Engineer: The target is a bacterial transcriptional regulator of the HxlR family.

Target sequence: MKSKIDWEEAYAACEALTENEDSLTRDIVTGISEKWTLWTLAELAAEEAPLRFSRIMERVEGVSQKSLTKVLRQLERDGLITRKVFAEVPPRVEYATTDLALEMLELVHPLWKWAAANVAKFQAAQTSYDLRQKKN

Starting minibinder: MEFTEEQLDEISDLAAYLYNEAEDKGDWVSVKLSKEFLELFMAYVKQKGFDTEEGLEIYFDIKNNKVYAKVDD

Here is the predicted structure of the unmutated complex.
């Protein structure tokens, strides 16, 4: 199988980044794969309507309030969600994805599907490697 | 005591709000509540051990209908 990627163009694009831009690029890409982050973003996107914290926590089964709050703070900081506070008693807070988040999810979803479709290949490779390491 | 789904939603939302505000400030924050909701929140905290899971120190000012919160050290 031959790659259809233009490697010269891809390399040039990376070289065009400043050190700070490159660092942020890496942080964004790695951040989406952290525990809870992709799941939280996907649940918000799936509803297409703002969700209260409690609705998100219900959908992201097993997440603690503390962990979810930290994820939402990072997502807001990265411009992937919006947070709206309604001045009620008690205050009500709603979260929604941005267009940037939807663009990111369109790119991440195929990658996840590809990985899932190839689990057997990954398992076979890992087994083969592990057996070679234990050759007695 | 049993809590309705809406009550649990409101409690969850308040906890997240307090955590977010306290994290931003780096100190104690407070929110004024109705007497009825303050009593509900106090009952929830007592029954569920709120502070251990949420990472918040909580102080109830019953006379002024306020809850104070700070992120645990």
């Amino acid at each position: 199988m031959k790659s259809k990627i233009d490697w010269e163009e891809a390399y040039a694009a990376c070289e065009a980044l400043t050190e700070n831009e490159d660092s942020l690029t890496r942080d964004i890409v790695t951040g989406i794969s952290e525990k809870w982050t992709l799941w939280t973003l996907a649940e918000l996107a799936a509803e297409e309507a703002p969700l209260r914290f409690s609705r998100i926590m219900e959908r992201v089964e097993g997440v603690s309030q503390k962990s979810l709050t930290k994820v939402l703070r990072q997502l807001e900081r990265d411009g992937l969600i919006t947070r709206k506070v309604f001045a009620e008693v008690p205050p009500r807070v709603e979260y929604a994805t941005t267009d940037l988040a939807l663009e990111m999810l369109e790119l991440v979803h195929p990658l996840w599907k590809w990985a899932a479709a190839n689990v057997a290949k990954f398992q076979a490779a890992q087994t083969s490697y592990d057996l070679r390491q234990k050759k007695n | 005591m049993e809590f309705t789904e809406e009550q649990l939603d409101e409690i969850s939302d308040l906890a997240a709000y307090l955590y977010n505000e306290a994290e931003d400030k780096g100190d104690w924050v407070s929110v004024k509540l109705s007497k009825e909701f303050l009593e509900l929140f106090m009952a929830y905290v007592k029954q569920k051990g709120f502070d251990t899971e949420e990472g918040l120190e909580i102080y109830f000012d019953i006379k002024n209908n306020k809850v104070y919160a700070k992120v645990d050290d």

Analyst: All structures here are models, so every effect on binding is a prediction rather than a measurement.

Engineer: With the starting binder as the reference, what does D to G at position 13, in helix 1, do?

Analyst: It is predicted to diminish binding. D13 rests against the target's R52, forms a salt bridge with it and hydrogen-bonds to the backbone of target S54. Glycine keeps none of this and may also loosen the helix. Binder D9 picks up a bridge to R52, apparently without making up the loss.

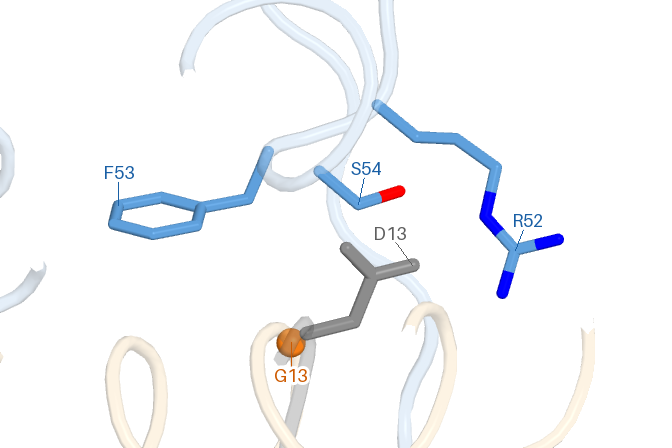
D to G at position 13, with the old residue in gray, the new one in orange and target R52, F53 and S54 in blue. Each close-up shows one of several predicted models, with close polar atoms joined by dashes; the discussion ignores those that don't recur across predictions.

Engineer: What about E to R at position 5 with D to S at position 24, both in helix 1?

Analyst: Predicted binding is about level, so the reference stays. Position 5 loses a salt bridge to target R55 but also escapes the like charge of target E58. Position 24 trades its salt bridge to target R73 for a hydrogen bond. These effects may offset one another.

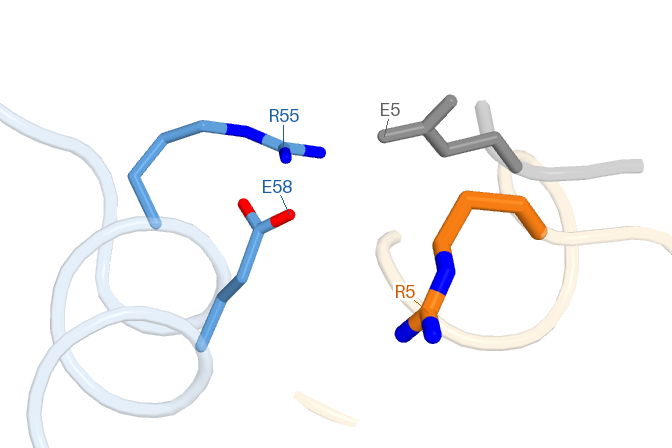
E to R at position 5, with target R55 and E58.

Engineer: And Y to R at position 17, in the same helix?

Analyst: The calculation strongly disfavors it. The tyrosine ring lies against target P91 and V93, whereas the arginine mutant cannot be placed reliably on the target. A positive charge probably suits this nonpolar patch poorly, especially with target arginines nearby.

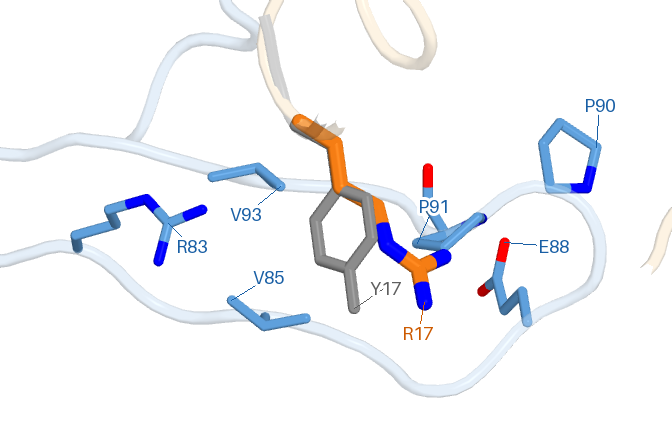
Y to R at position 17, overlaid on the reference pose, with target R83, V85, E88, P90, P91 and V93.

Engineer: How does helix 1 take E to S at position 10 with A to V at position 16?

Analyst: This mutant is predicted to boost binding and becomes the reference. Position 10 only grazes the target either way. Position 16 stays against target F53, where valine may fill the space better. Binder D13 also shifts its hydrogen bond from the backbone of target S54 to that of V93, settling against R92 and V93. Neither swap can take sole credit.

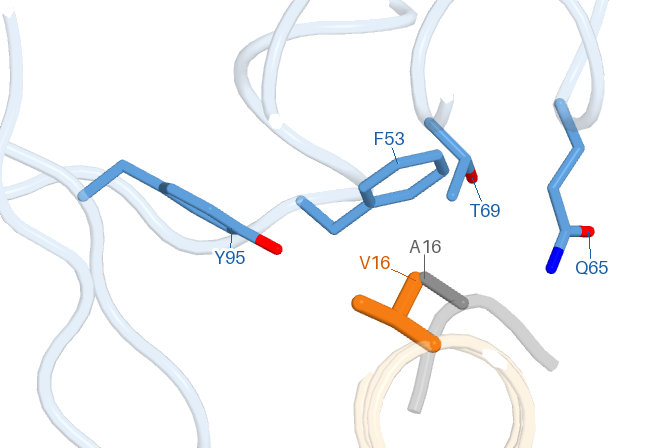
A to V at position 16, with target F53, Q65, T69 and Y95.

Engineer: What comes of I to V at position 58, in strand 2?

Analyst: The calculation is indifferent, and I58 stays. Neither side chain makes lasting contact with the target.

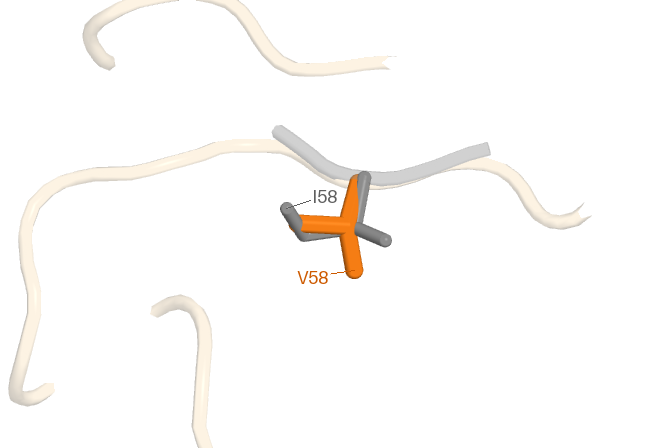
I to V at position 58, with no target residue close enough to draw.

Engineer: Suppose we pair E to K at position 2, in a loop, with V to A at position 16.

Analyst: That pair is disfavored by the calculation. Position 2 is off the interface in both forms. Alanine still meets target F53, but binder D13 loses its hold on target V93, and binder E54 loses a hydrogen bond to target Q65. The smaller residue at 16 is the likelier cause, though it is not isolated here.

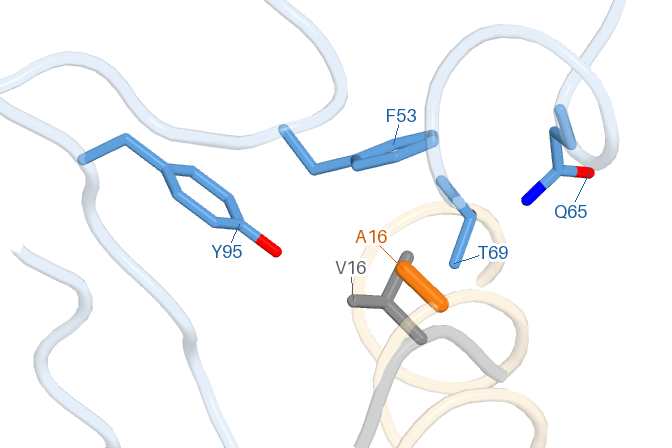
V to A at position 16, with target F53, Q65, T69 and Y95.

Engineer: What about F to L at position 50, in helix 3?

Analyst: The calculation favors it, so L50 joins the reference. Phenylalanine has no stable contact with the target, and leucine only brushes target Q65. The contacts do not explain the gain.

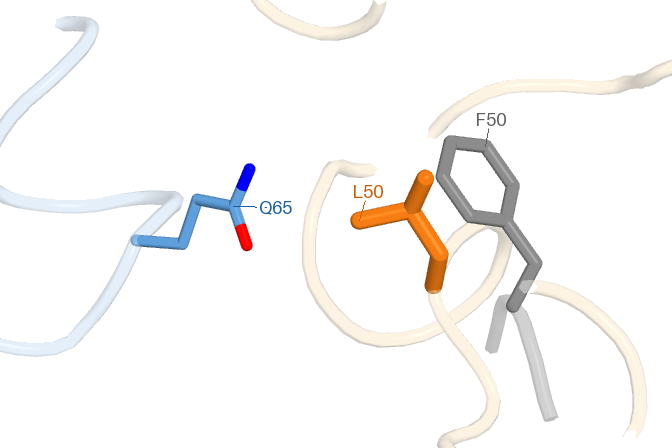
F to L at position 50, with target Q65.

Engineer: Back in helix 1, what does E to R at position 23 do?

Analyst: Binding is predicted to diminish. Both side chains lie against target R73, but the swap sets one positive charge beside another, which probably repels. Binder V16 also loses a contact it has with target V93 in the reference.

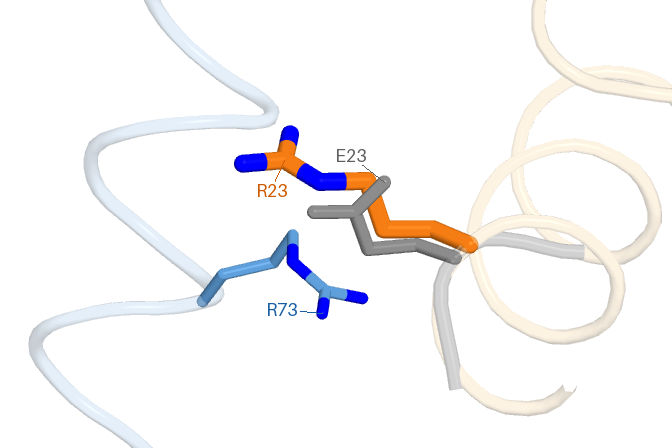
E to R at position 23, with target R73.

Engineer: And D to F at position 13 with F to W at position 37, in helix 2?

Analyst: This mutant is heavily disfavored by the calculation. In the reference, D13 pairs with target R52 and bonds to the backbone of target V93, while F37 leans on target P90. The mutant has no trustworthy bound arrangement. Phenylalanine cannot make those polar contacts and tryptophan may crowd the proline, so either could be responsible.

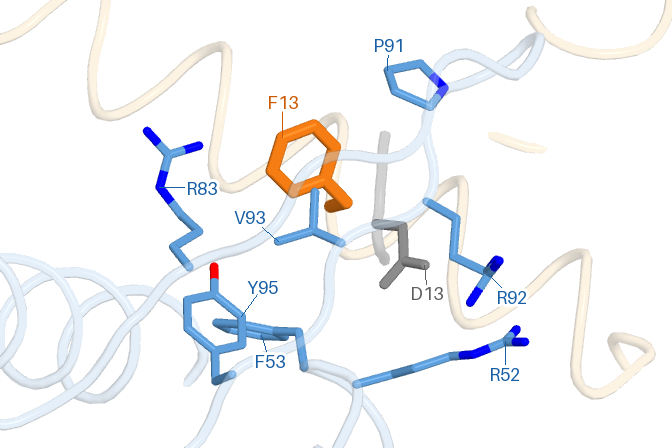
D to F at position 13, with target R52, F53, R83, P91, R92, V93 and Y95.

Engineer: How does L to S at position 33, in a loop, fare?

Analyst: It is predicted to diminish binding. Leucine sits against P90 in a target loop, while serine only skims V89 and P90. A small polar side chain probably covers that nonpolar surface poorly. Binder V16, Y19 and E54 lose contacts too.

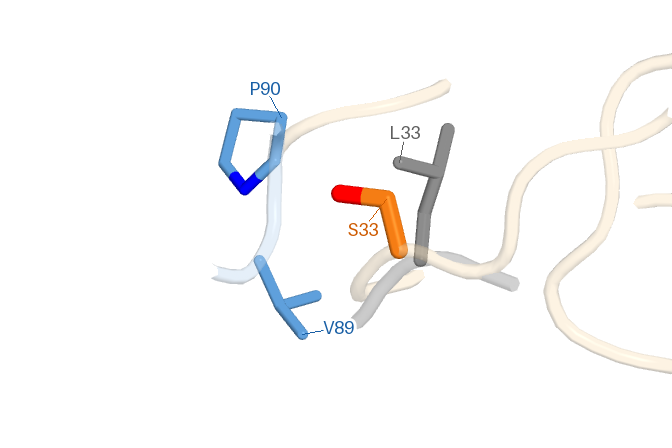
L to S at position 33, with target V89 and P90.

Engineer: What happens with D to E at position 24?

Analyst: Predicted binding diminishes sharply. Aspartate forms a salt bridge with target R73, but glutamate, despite the same charge, holds no contact. Binder N20 also stops resting against R73, and V16 leaves target V93. Since serine is tolerated here in the earlier double mutant, the extra length may matter more than the missing bridge.

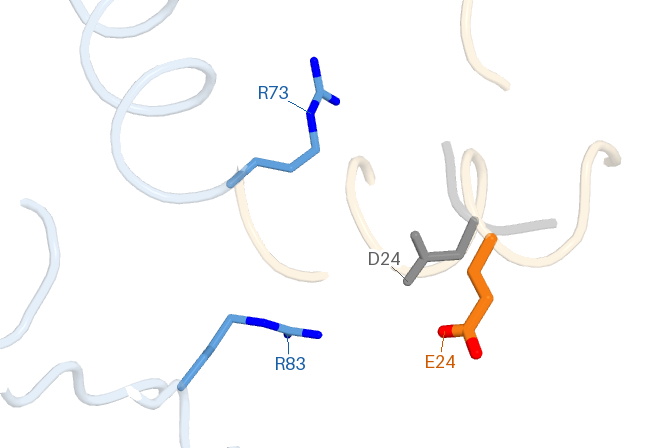
D to E at position 24, with target R73 and R83.

Engineer: Take D to E at position 9 with Y to L at position 17, both in helix 1.

Analyst: The calculation disfavors them by a wide margin. Position 9 keeps its bridge to target R55 and adds one to R52, but loses its hydrogen bond to S54. Leucine touches target V85 and P91, as tyrosine does. Elsewhere, binder V16 and N20 part from target V93 and R83, respectively. The lost hydrogen bond or aromatic ring may outweigh the added bridge, but the swaps cannot be separated.

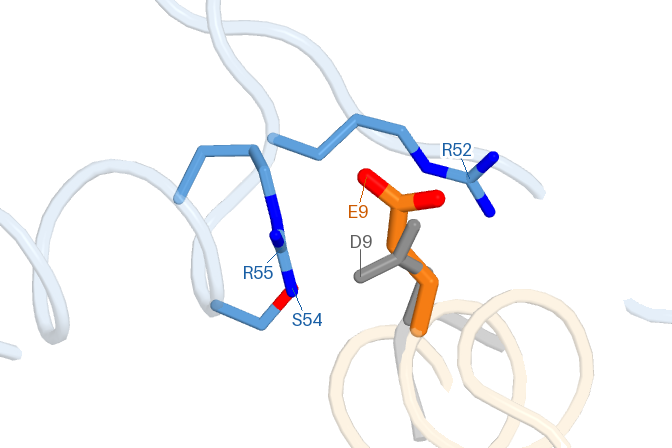
D to E at position 9, with target R52, S54 and R55.

Engineer: What about V to A at position 16 with K to E at position 63, in a loop?

Analyst: Together they are predicted to diminish binding. Valine reaches both F53 and V93 on the target, whereas alanine reaches only F53. Position 63 stays clear of the target, so suspicion again falls on the lost bulk at 16.

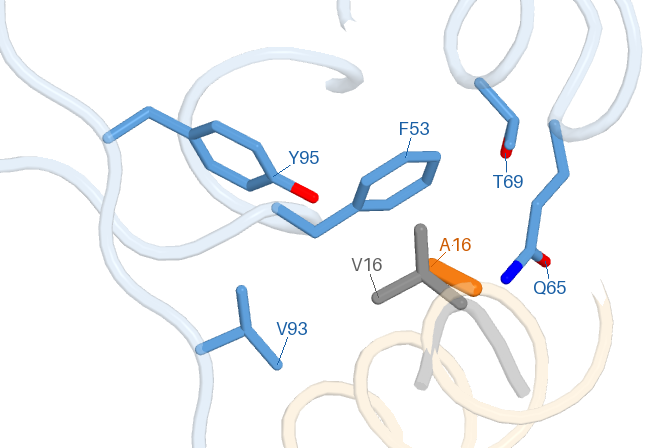
V to A at position 16, with target F53, Q65, T69, V93 and Y95.

Engineer: And Y to W at position 17?

Analyst: It is disfavored by the calculation. Tryptophan keeps target V85 and P91 and adds V93, but binder V31 loses its place against P91. The larger ring may gain contact at a neighbor's expense.

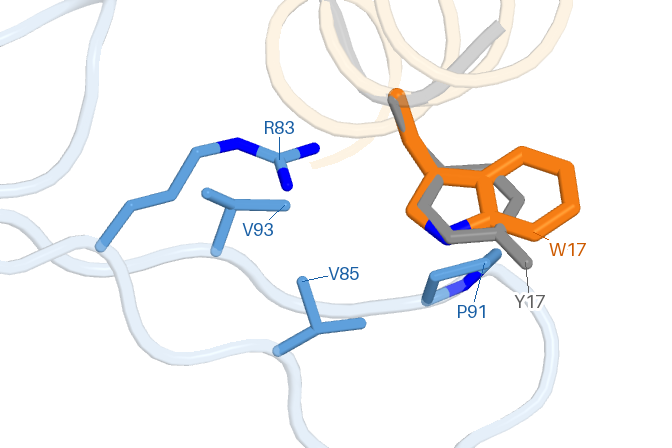
Y to W at position 17, with target R83, V85, P91 and V93.

Engineer: What does L to F at position 14, in helix 1, give?

Analyst: Little change is predicted, and L14 stays. Phenylalanine presses on target P90 and P91, which leucine hardly reaches. However, binder D9 and D13 lose their hydrogen bonds to target S54 and the V93 backbone, while binder S12 gains one to target Q65. It looks like an even trade.

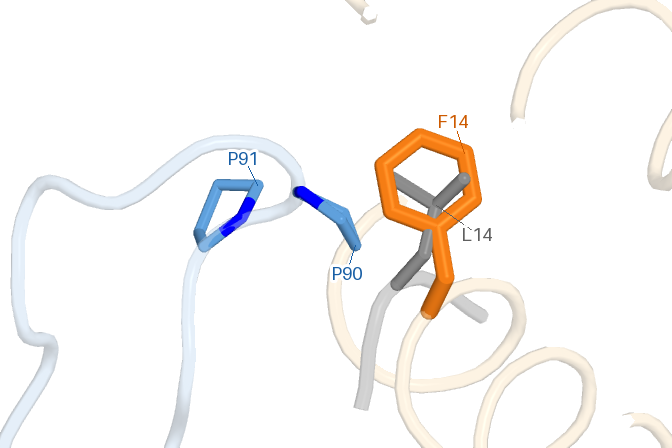
L to F at position 14, with target P90 and P91.

Engineer: How about E to L at position 54, in helix 3?

Analyst: That swap is predicted to boost binding and enters the reference. Glutamate touches target Q65 and hydrogen-bonds to T69. Leucine gives up that bond and lies against Q65 and K66. Both target residues have polar tips, but their hydrocarbon stems may suit a nonpolar partner.

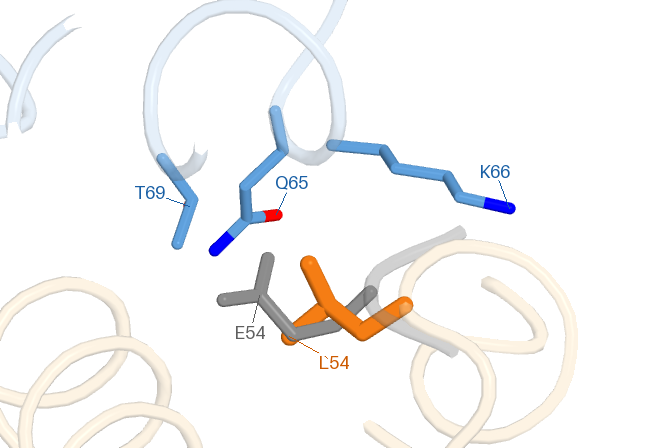
E to L at position 54, with target Q65, K66 and T69.

Engineer: In the loops, what about K to E at position 63 with D to E at position 72?

Analyst: The prediction hardly moves, so neither is kept. Neither position engages the target before or after. This supports the inference that alanine at 16 causes the loss when paired with E63.

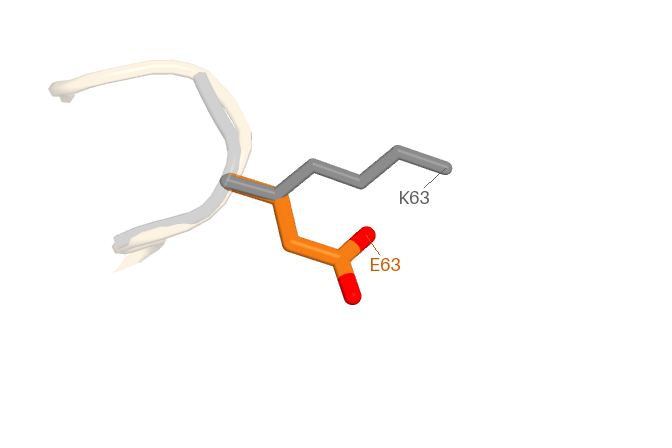
K to E at position 63, with no target residue near enough to show.

Engineer: And I to L at position 11, in helix 1?

Analyst: It comes out neutral in the calculation, and I11 stays. Neither residue holds on to the target. Binder D9 and E53 gain contact with target R52 and K66, respectively, while binder V16 loses target V93.

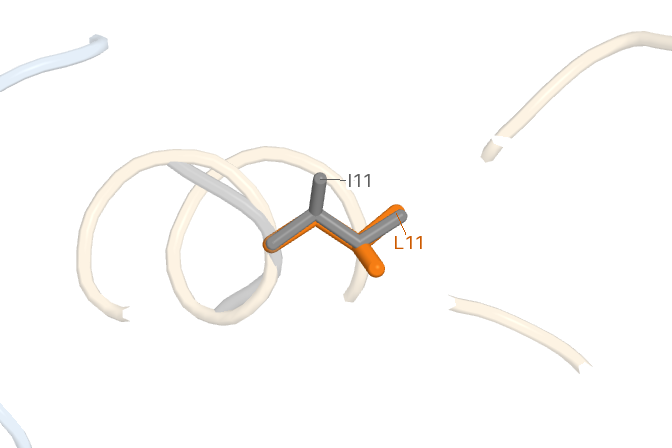
I to L at position 11, with no target residue close enough to draw.

Engineer: What does I to V at position 58 do in the present reference?

Analyst: Predicted binding is again essentially unchanged, and the reference stands. Position 58 remains off the interface, although binder L54 loses its contact with target K66.

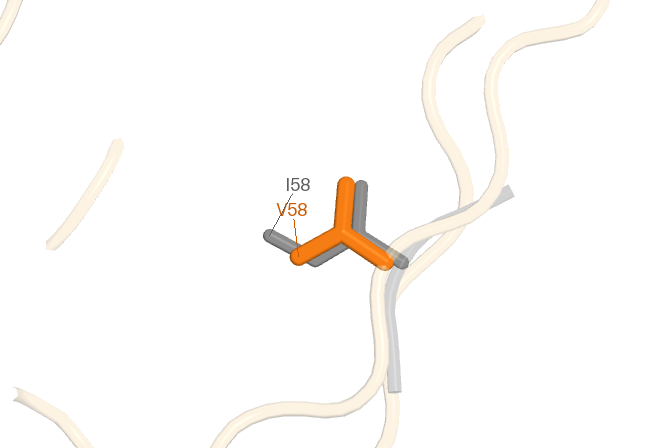
I to V at position 58, with no target residue near enough to show.

Engineer: Which design is best overall?

Analyst: The one carrying E to S at position 10, A to V at position 16, F to L at position 50 and E to L at position 54. The calculation strongly favors it over the start, and its interface is modeled with confidence.

Final sequence: MEFTEEQLDSISDLAVYLYNEAEDKGDWVSVKLSKEFLELFMAYVKQKGLDTELGLEIYFDIKNNKVYAKVDD

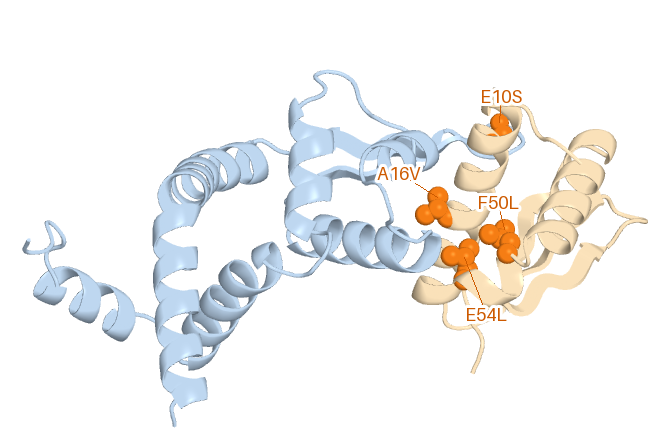
The final complex, with the target in pale blue, the binder in pale orange and side chains that differ from the start as orange spheres.

Engineer: So what does this target want from a binder?

Analyst: The predictions favor a helix that meets the target's arginines with acidic and polar side chains: binder E5 and D9 at R55, D13 at R52, and N20, E23 and D24 at R73. Aspartate is preferred at 13, where it also bonds to the target backbone, while the bridges from 5 and 24 appear dispensable when swapped together.

They also favor well-sized nonpolar contacts. Valine at 16 seems to fit target F53 and V93 better than alanine, and tyrosine at 17 suits target V85 and P91. Binder V31, L33 and F37 cover the target's P90 and P91, Y19 lies along target T69 and R73, and leucine at 54 suits target Q65 and K66. Leucine at 50 is favored for reasons the contacts leave unclear.

The predictions argue against arginine at 17 or 23, glycine at 13 and serine at 33. They also warn that similar chemistry in a larger side chain can cost binding, as with tryptophan at 17 and especially glutamate at 24.